# A nanobody against Microbacterium PqqD

The target is coenzyme PQQ synthesis protein D (PqqD) from Microbacterium.

Target sequence: MGHSETQQWRIADAVAWTSNSDGIVALDLESETAHPTALLGTAAFIWDELDANGPIDTEHLLRNIAMAFEVGVDEIRADVIDLLATLRDGGLATTQVSTTVG

Starting nanobody, numbered sequentially along the chain: QVQLQESGGGLVQAGGSLRLSCAASGQTSSTNAMGWFRQAPGKEREFVALIDLSDGSTYYADSVQGRFTISRDNAETTVYLQMNSLKPEDTAVYYCAAARMGLGFRSLVALYWGQGTQVTVSS

Predicted structure:
Amino acid sequence: MGHSETQQWRIADAVAWTSNSDGIVALDLESETAHPTALLGTAAFIWDELDANGPIDTEHLLRNIAMAFEVGVDEIRADVIDLLATLRDGGLATTQVSTTVG
Amino acid sequence: QVQLQESGGGLVQAGGSLRLSCAASGQTSSTNAMGWFRQAPGKEREFVALIDLSDGSTYYADSVQGRFTISRDNAETTVYLQMNSLKPEDTAVYYCAAARMGLGFRSLVALYWGQGTQVTVSS
Repeated sequence: MGHSETQQWRIADAVAWTSNSDGIVALDLESETAHPTALLGTAAFIWDELDANGPIDTEHLLRNIAMAFEVGVDEIRADVIDLLATLRDGGLATTQVSTTVG
Repeated sequence: QVQLQESGGGLVQAGGSLRLSCAASGQTSSTNAMGWFRQAPGKEREFVALIDLSDGSTYYADSVQGRFTISRDNAETTVYLQMNSLKPEDTAVYYCAAARMGLGFRSLVALYWGQGTQVTVSS
């Protein structure tokens, strides 16, 4: 197998969250200025995926979302990447680079 | 970082109107929408209205559709919520939010909040 380098996503270590009827409310416990973040709709689904299946590579996550919402991966790629970056900038999710050698 | 300041709340009789304002200051590339949530005593915070800052598209909770109108003033980075035909069940603290919206409003991450403004609708 050749080399691959993938960006994997996971929930950040010091995050607390809870579910409510609209979605997820999450808080970075180490941020001095953090406010709770509300995640609704597909953003809540993404959070559930990170909780259940993280660390997860971006392509795998995209396939899971596309399957769940019956849409094409290409249809959602840019928006999902932007949403993940939003979670990272807010201190709620983080990335790692996985190099698989086989 | 984004700072949000709400104003315009108050006490009004049922059937009346109020206009809420939210002034945003600061900048972030992670948000593309602004809007309003509300929280009544003993209830969960719920979505009310949102405006996409890139194209002006608006979205409303079913409970306020046709009665509330969200709008913006691009010159001042201010978002407004015009609330008409108010009902006692609209009584809540209204929070301005700055958010990342995606997938045509199917995905929302509300990152920044104001401190809230009280709206009380008496019967």

All structures, and all judgments of whether binding rises, falls or holds, are computed rather than measured.

## Round 1: Ser107Val

Ser107, in the binder's CDR3 loop, rests against the target's helical Thr42. The substitution is flagged for a large predicted loss of affinity and is dropped. No reliable pose emerges, so contacts cannot explain the loss, though valine's branch near the backbone may fit poorly here.

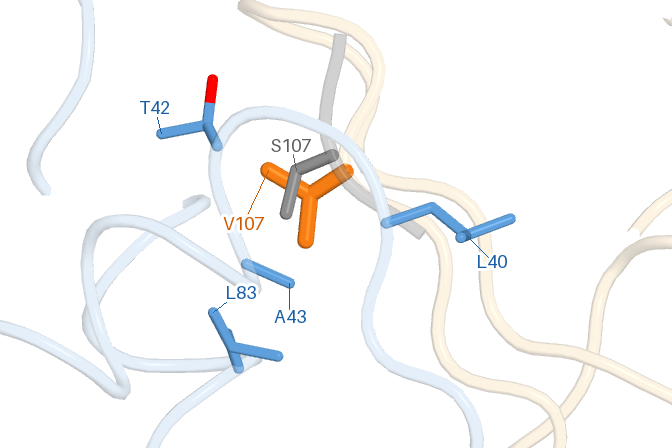
Ser107Val near target Leu40, Thr42, Ala43 and Leu83, with the old side chain gray, the new one orange and target residues blue. Each close-up shows one of several predicted models, with close polar atoms joined by dashes; the text counts only contacts that most of the models share.

## Round 2: Ala110Val

Ala110 in CDR3 forms a backbone hydrogen bond with Ala38 in a target strand. Valine is predicted to be favorable and enters the working design. It keeps the bond and adds packing on Ala38, although binder Ser107 loosens from Thr42. Valine's preference for extended backbones probably suits this strand pairing.

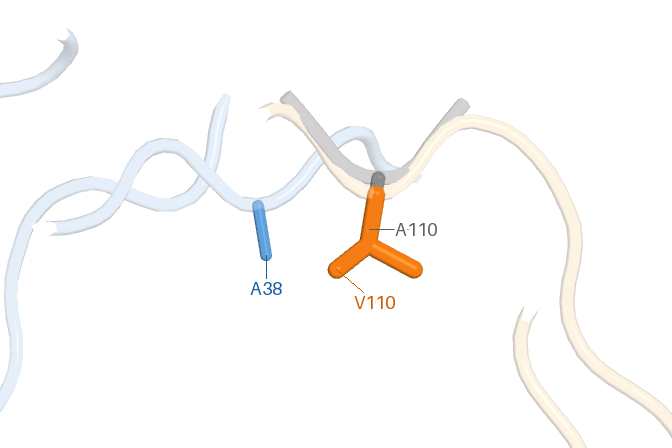
Ala110Val beside target Ala38.

## Round 3: Arg106Leu

Arg106 in CDR3 holds target Thr42 through backbone hydrogen bonds. Leucine is a predicted improvement and is carried forward. Those bonds persist, while binder Arg100 gains a salt bridge and a hydrogen bond to target Asp79, plus packing on Leu83. The benefit may therefore be indirect, through how the loop settles.

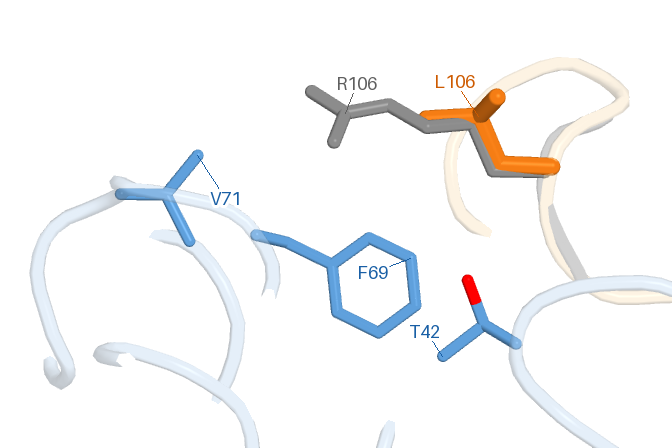
Arg106Leu with target Thr42, Phe69 and Val71.

## Round 4: Arg100Met, Gly102Tyr and Leu106Phe

In CDR3, Arg100 pairs with target Asp79 and Asp82 and touches Leu83, Gly102 grazes Asp79, and Leu106 bonds to Thr42. The set registers little change in predicted affinity and is not kept.

Met100 has no lasting contact, but Tyr102 covers Asp79, Asp82 and Leu83 and hydrogen-bonds to Thr86. Phe106 retains the backbone bonds, and binder Ser107 gains one to Ala43. Gains and losses plausibly cancel.

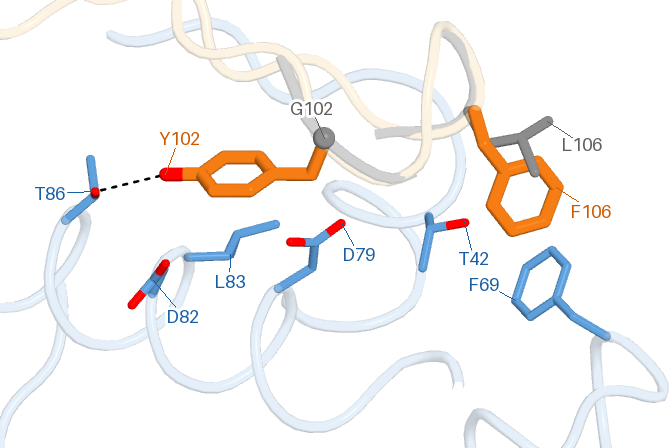
Leu106Phe and Gly102Tyr with target Thr42, Phe69, Asp79, Asp82, Leu83 and Thr86.

## Round 5: Arg100Lys

Binder Arg100 spans Asp79, Asp82 and Leu83 on one target helix. Lysine is computed to be unfavorable, so arginine stays. Only the Asp82 salt bridge survives, suggesting that a compact amine cannot bridge as many partners as the broad guanidinium group.

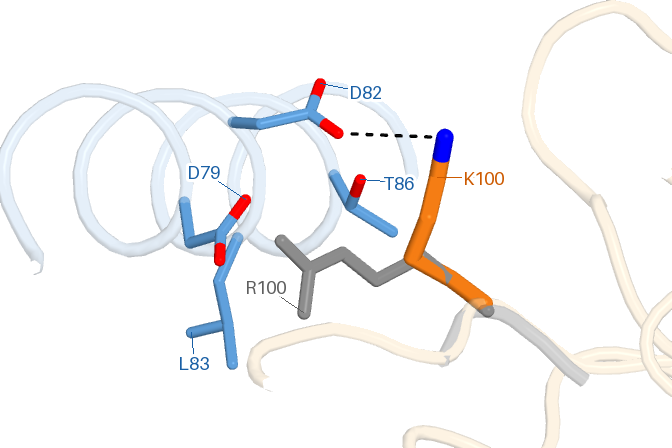
Arg100Lys facing target Asp79, Asp82, Leu83 and Thr86.

## Round 6: Leu106Asn

Leu106 meets target Thr42 through its main chain. Asparagine is a predicted regression from the working design and is discarded. The Thr42 bonds remain, but binder Arg100 lets go of Asp79 and Leu83. This short polar side chain may support the loop's shape less well.

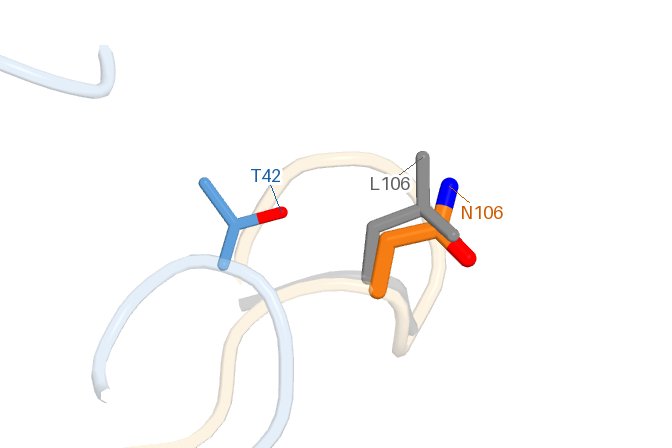
Leu106Asn beside target Thr42.

## Round 7: Arg100Gly

Glycine removes the side chain that reaches the target's Asp79, Asp82 and Leu83. A large affinity loss is predicted, and the working design stands. Gly100 makes no stable contact. Nothing replaces the salt bridges, and added flexibility may compound the cost.

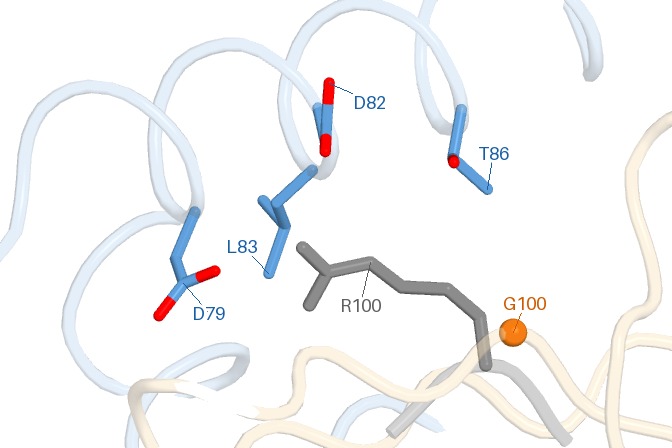
Arg100Gly opposite target Asp79, Asp82, Leu83 and Thr86.

## Round 8: Gly102Arg

Binder Gly102 only brushes target Asp79. Arginine is modelled as strongly unfavorable and is rejected. It lies against Asp79 and forms a salt bridge with Asp82, but binder Arg100 loses Asp79 and Leu83. The two long cations probably compete for one acidic patch.

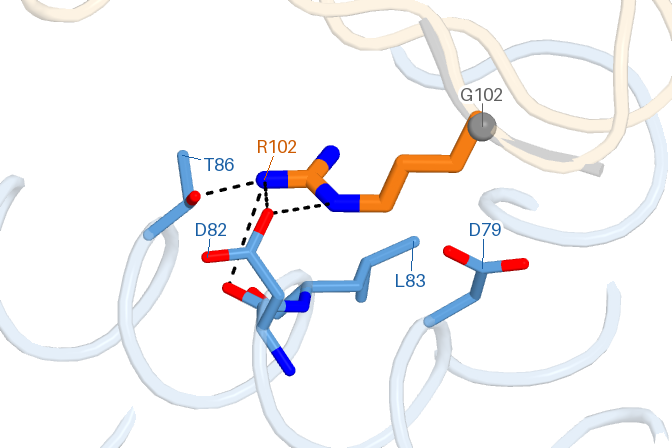
Gly102Arg with target Asp79, Asp82, Leu83 and Thr86.

## Round 9: Arg100Ala, Leu111Val and Tyr112Ile

In CDR3, Arg100 engages the target's two aspartates, Leu111 leans on Thr86, and Tyr112 has no regular partner. The combination falls far behind the working design in predicted binding and is dropped.

Ala100 and Val111 scarcely reach Thr86, and Ile112 stays out of contact, although binder Val109 now touches Thr86. Lost salt bridges and thinner packing are likely causes, but their shares cannot be separated.

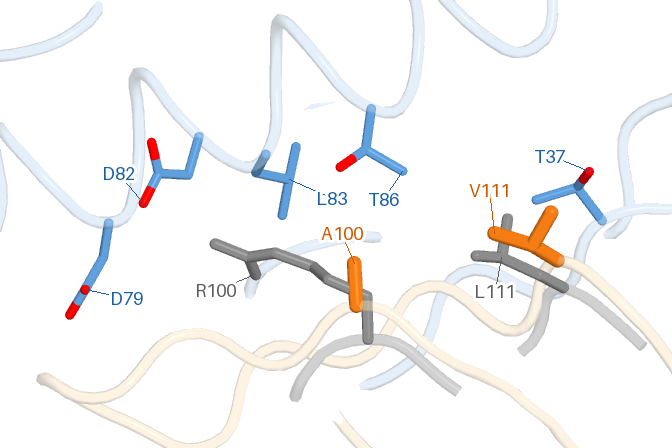
Arg100Ala and Leu111Val with target Thr37, Asp79, Asp82, Leu83 and Thr86.

## Round 10: Val109Ile

Val109 in CDR3 sits against target Leu39 and Leu83, between strand and helix. Isoleucine is flagged for a predicted affinity loss, so valine remains. Ile109 additionally reaches Ala43, Thr86 and Leu87, and binder Ser107 gains contacts, but Arg100 trades Asp79 and Leu83 for Thr86. The extra bulk may shift the loop at a cost that outweighs the packing.

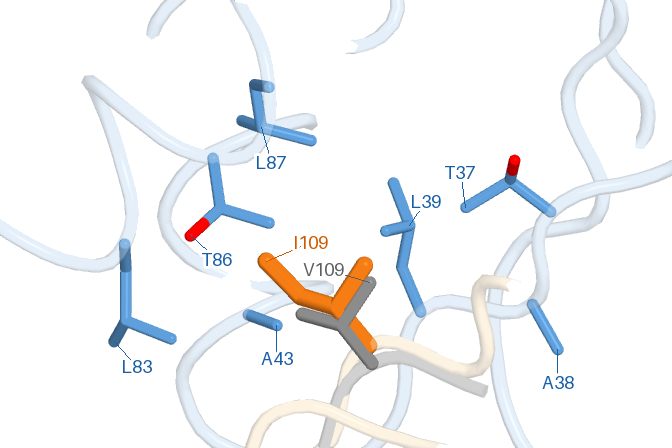
Val109Ile among target Leu39, Ala43, Leu83, Thr86 and Leu87.

## Round 11: Gly102Arg, Leu106Gln and Val110Tyr

Gly102 skims target Asp79, Leu106 bonds to Thr42, and Val110 pairs with and packs on Ala38. The trio is predicted to be highly unfavorable and is not kept. No dependable pose is available to interpret. Gly102Arg fares badly alone, so neither of the other substitutions can be blamed individually.

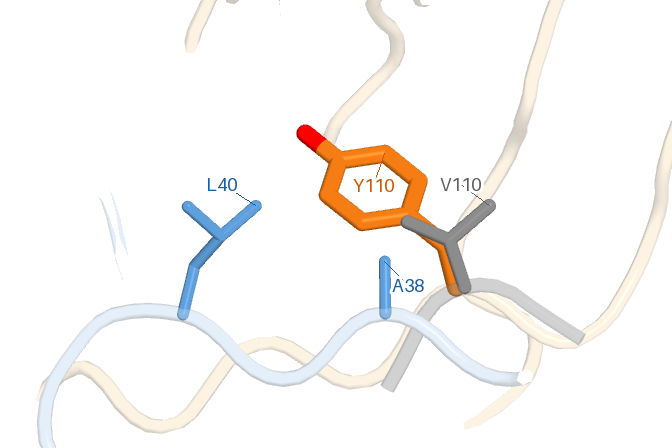
Val110Tyr near target Ala38 and Leu40.

## Round 12: Gly102Tyr

Tyrosine, this time alone, replaces the glycine at the edge of target Asp79. The result is a computed regression, and glycine stays. Tyr102 packs on Asp79, Asp82 and Leu83 and hydrogen-bonds to Asp82 and Thr86, while binder Arg100 loses Asp79 and Leu83. As in round 8, a large residue here appears to crowd Arg100.

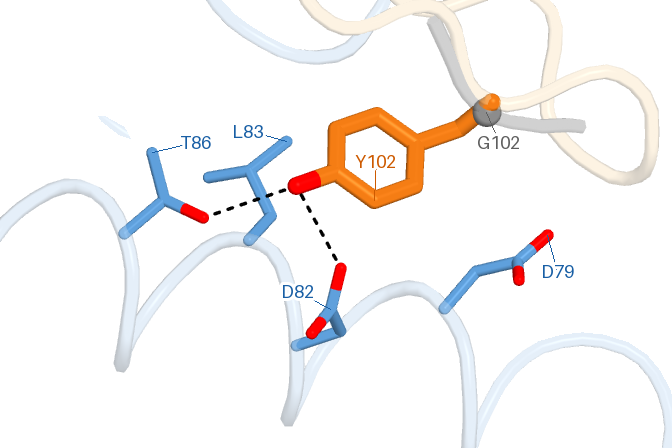
Gly102Tyr against target Asp79, Asp82, Leu83 and Thr86.

## Round 13: Leu108Met

Leu108 in CDR3 pairs its backbone with the target strand's Leu40 and packs against it. Methionine lowers predicted affinity and is set aside. Both interactions persist and binder Arg100 adds Thr86, so contacts do not explain the loss. A more flexible side chain may cost more to immobilize.

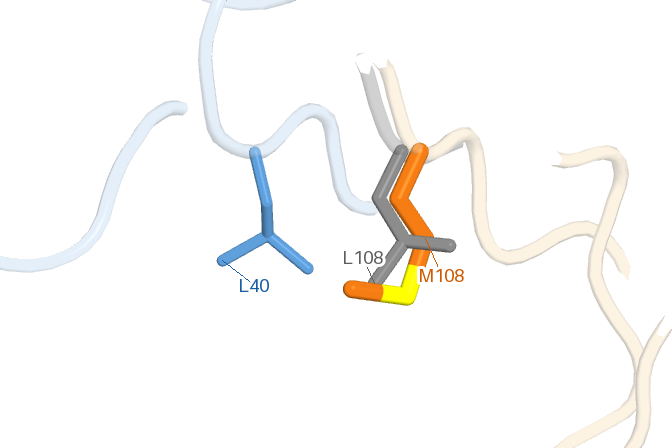
Leu108Met beside target Leu40.

## Round 14: Leu103Gly

Leu103 in CDR3 lies across target Thr42, Ile76 and Asp79. Glycine is predicted to be unfavorable, and leucine is retained. Gly103 makes only glancing contact with Asp79, and binder Arg100 moves from Asp79 and Leu83 toward Thr86. Uncovering nonpolar surface with nothing to replace the leucine probably accounts for the loss.

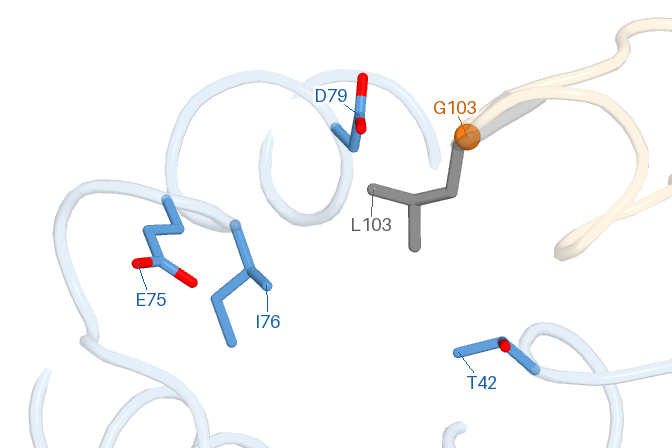
Leu103Gly with target Thr42, Glu75, Ile76 and Asp79.

## Round 15: Gly102Ala, Leu103Val and Tyr112Phe

Gly102 grazes target Asp79, Leu103 covers Thr42, Ile76 and Asp79, and Tyr112 makes no persistent contact. Predicted binding is about level with the working design, which is unchanged.

Ala102 still only grazes Asp79, Val103 and Phe112 have no stable partners, and binder Arg100 again shifts to Thr86. However, binder Phe105 now packs on and hydrogen-bonds to Thr42, perhaps making up for the missing leucine.

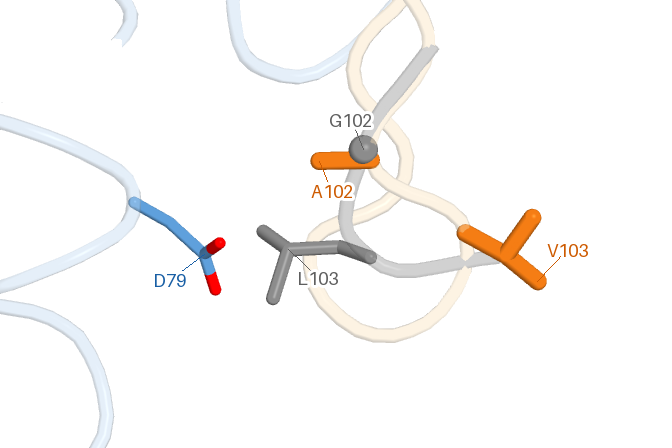
Leu103Val and Gly102Ala near target Asp79, with the old binder laid onto the new pose.

## Round 16: Leu106Lys

Leu106 is tied to target Thr42 by backbone bonds. Lysine leaves predicted affinity about the same and is not adopted. The contacts are preserved, including those of binder Arg100. Positive charge alone therefore seems not to explain why arginine does less well at position 106.

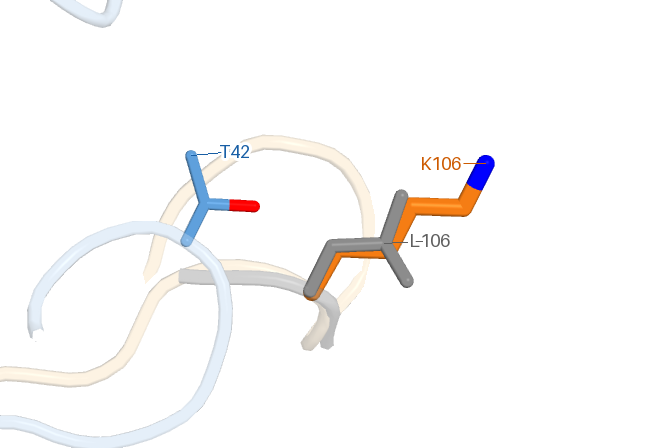
Leu106Lys beside target Thr42.

## Round 17: Gly102Ser, Gly104Asp and Ser107Trp

Gly102 brushes target Asp79, and Gly104, also in CDR3, has no consistent contact. Ser107 lightly touches Leu40, Thr42, Ala43, Asp79 and Leu83. The set is predicted to be favorable and joins the working design.

Trp107 packs on Thr42, Ala43, Asp82 and Leu83 and hydrogen-bonds to the Asp79 backbone. Ser102 also hydrogen-bonds to Asp79, whereas Asp104 brings a like charge near it. Binder Phe105 engages Thr42, and Arg100 exchanges Asp79 and Leu83 for Thr86. Filling the space between the helices plausibly outweighs the repulsion, but no substitution is tested alone.

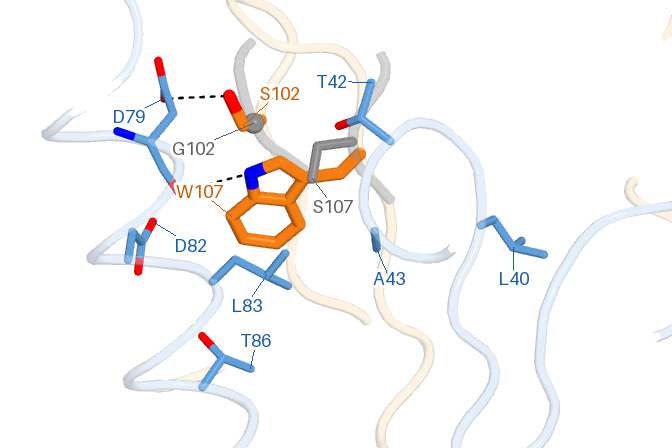
Ser107Trp and Gly102Ser with target Thr42, Ala43, Asp79, Asp82 and Leu83.

## The resulting design

The best design comes from round 17 and carries Gly102Ser, Gly104Asp, Arg106Leu, Ser107Trp and Ala110Val. Its predicted binding is far better than that of the starting nanobody, and its interface is modelled with confidence.

Final sequence: QVQLQESGGGLVQAGGSLRLSCAASGQTSSTNAMGWFRQAPGKEREFVALIDLSDGSTYYADSVQGRFTISRDNAETTVYLQMNSLKPEDTAVYYCAAARMSLDFLWLVVLYWGQGTQVTVSS

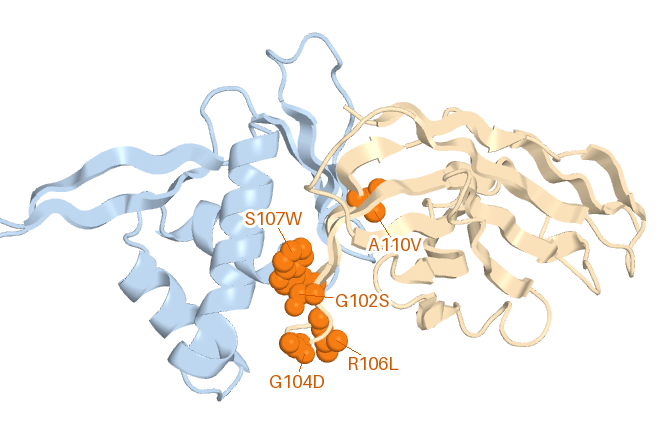
The whole final complex, with the target pale blue, the binder pale orange and side chains that differ from the start as orange spheres.

## What the target wants from a binder

The predictions favor a CDR3 whose positions 106, 108 and 110 make backbone bonds to target Thr42, Leu40 and Ala38. Leucine suits 108 and valine suits 109 and 110, while 106 accepts leucine or lysine better than arginine or asparagine.

On the target's helices, the best model uses aromatic side chains. Binder Trp107 spans Ala43 and Leu83, and Phe105, never substituted, sits among Thr42, Ile46, Ile65, Phe69, Ile76 and Val80, with Leu103 no longer in steady contact. The acidic patch favors arginine at 100, paired with target Asp82, and a small residue at 102. From the binder's framework, Phe37 packs on Leu40, Glu44 meets Asn20 and Ser21, and Trp113 bonds to the Pro36 backbone.

The predictions disfavor bulk at 102 alongside Arg100, valine at 107, isoleucine at 109, methionine at 108, and stripping the side chain from 100 or 103 without compensation. Added contacts seem to help only when they are worth more than those they displace.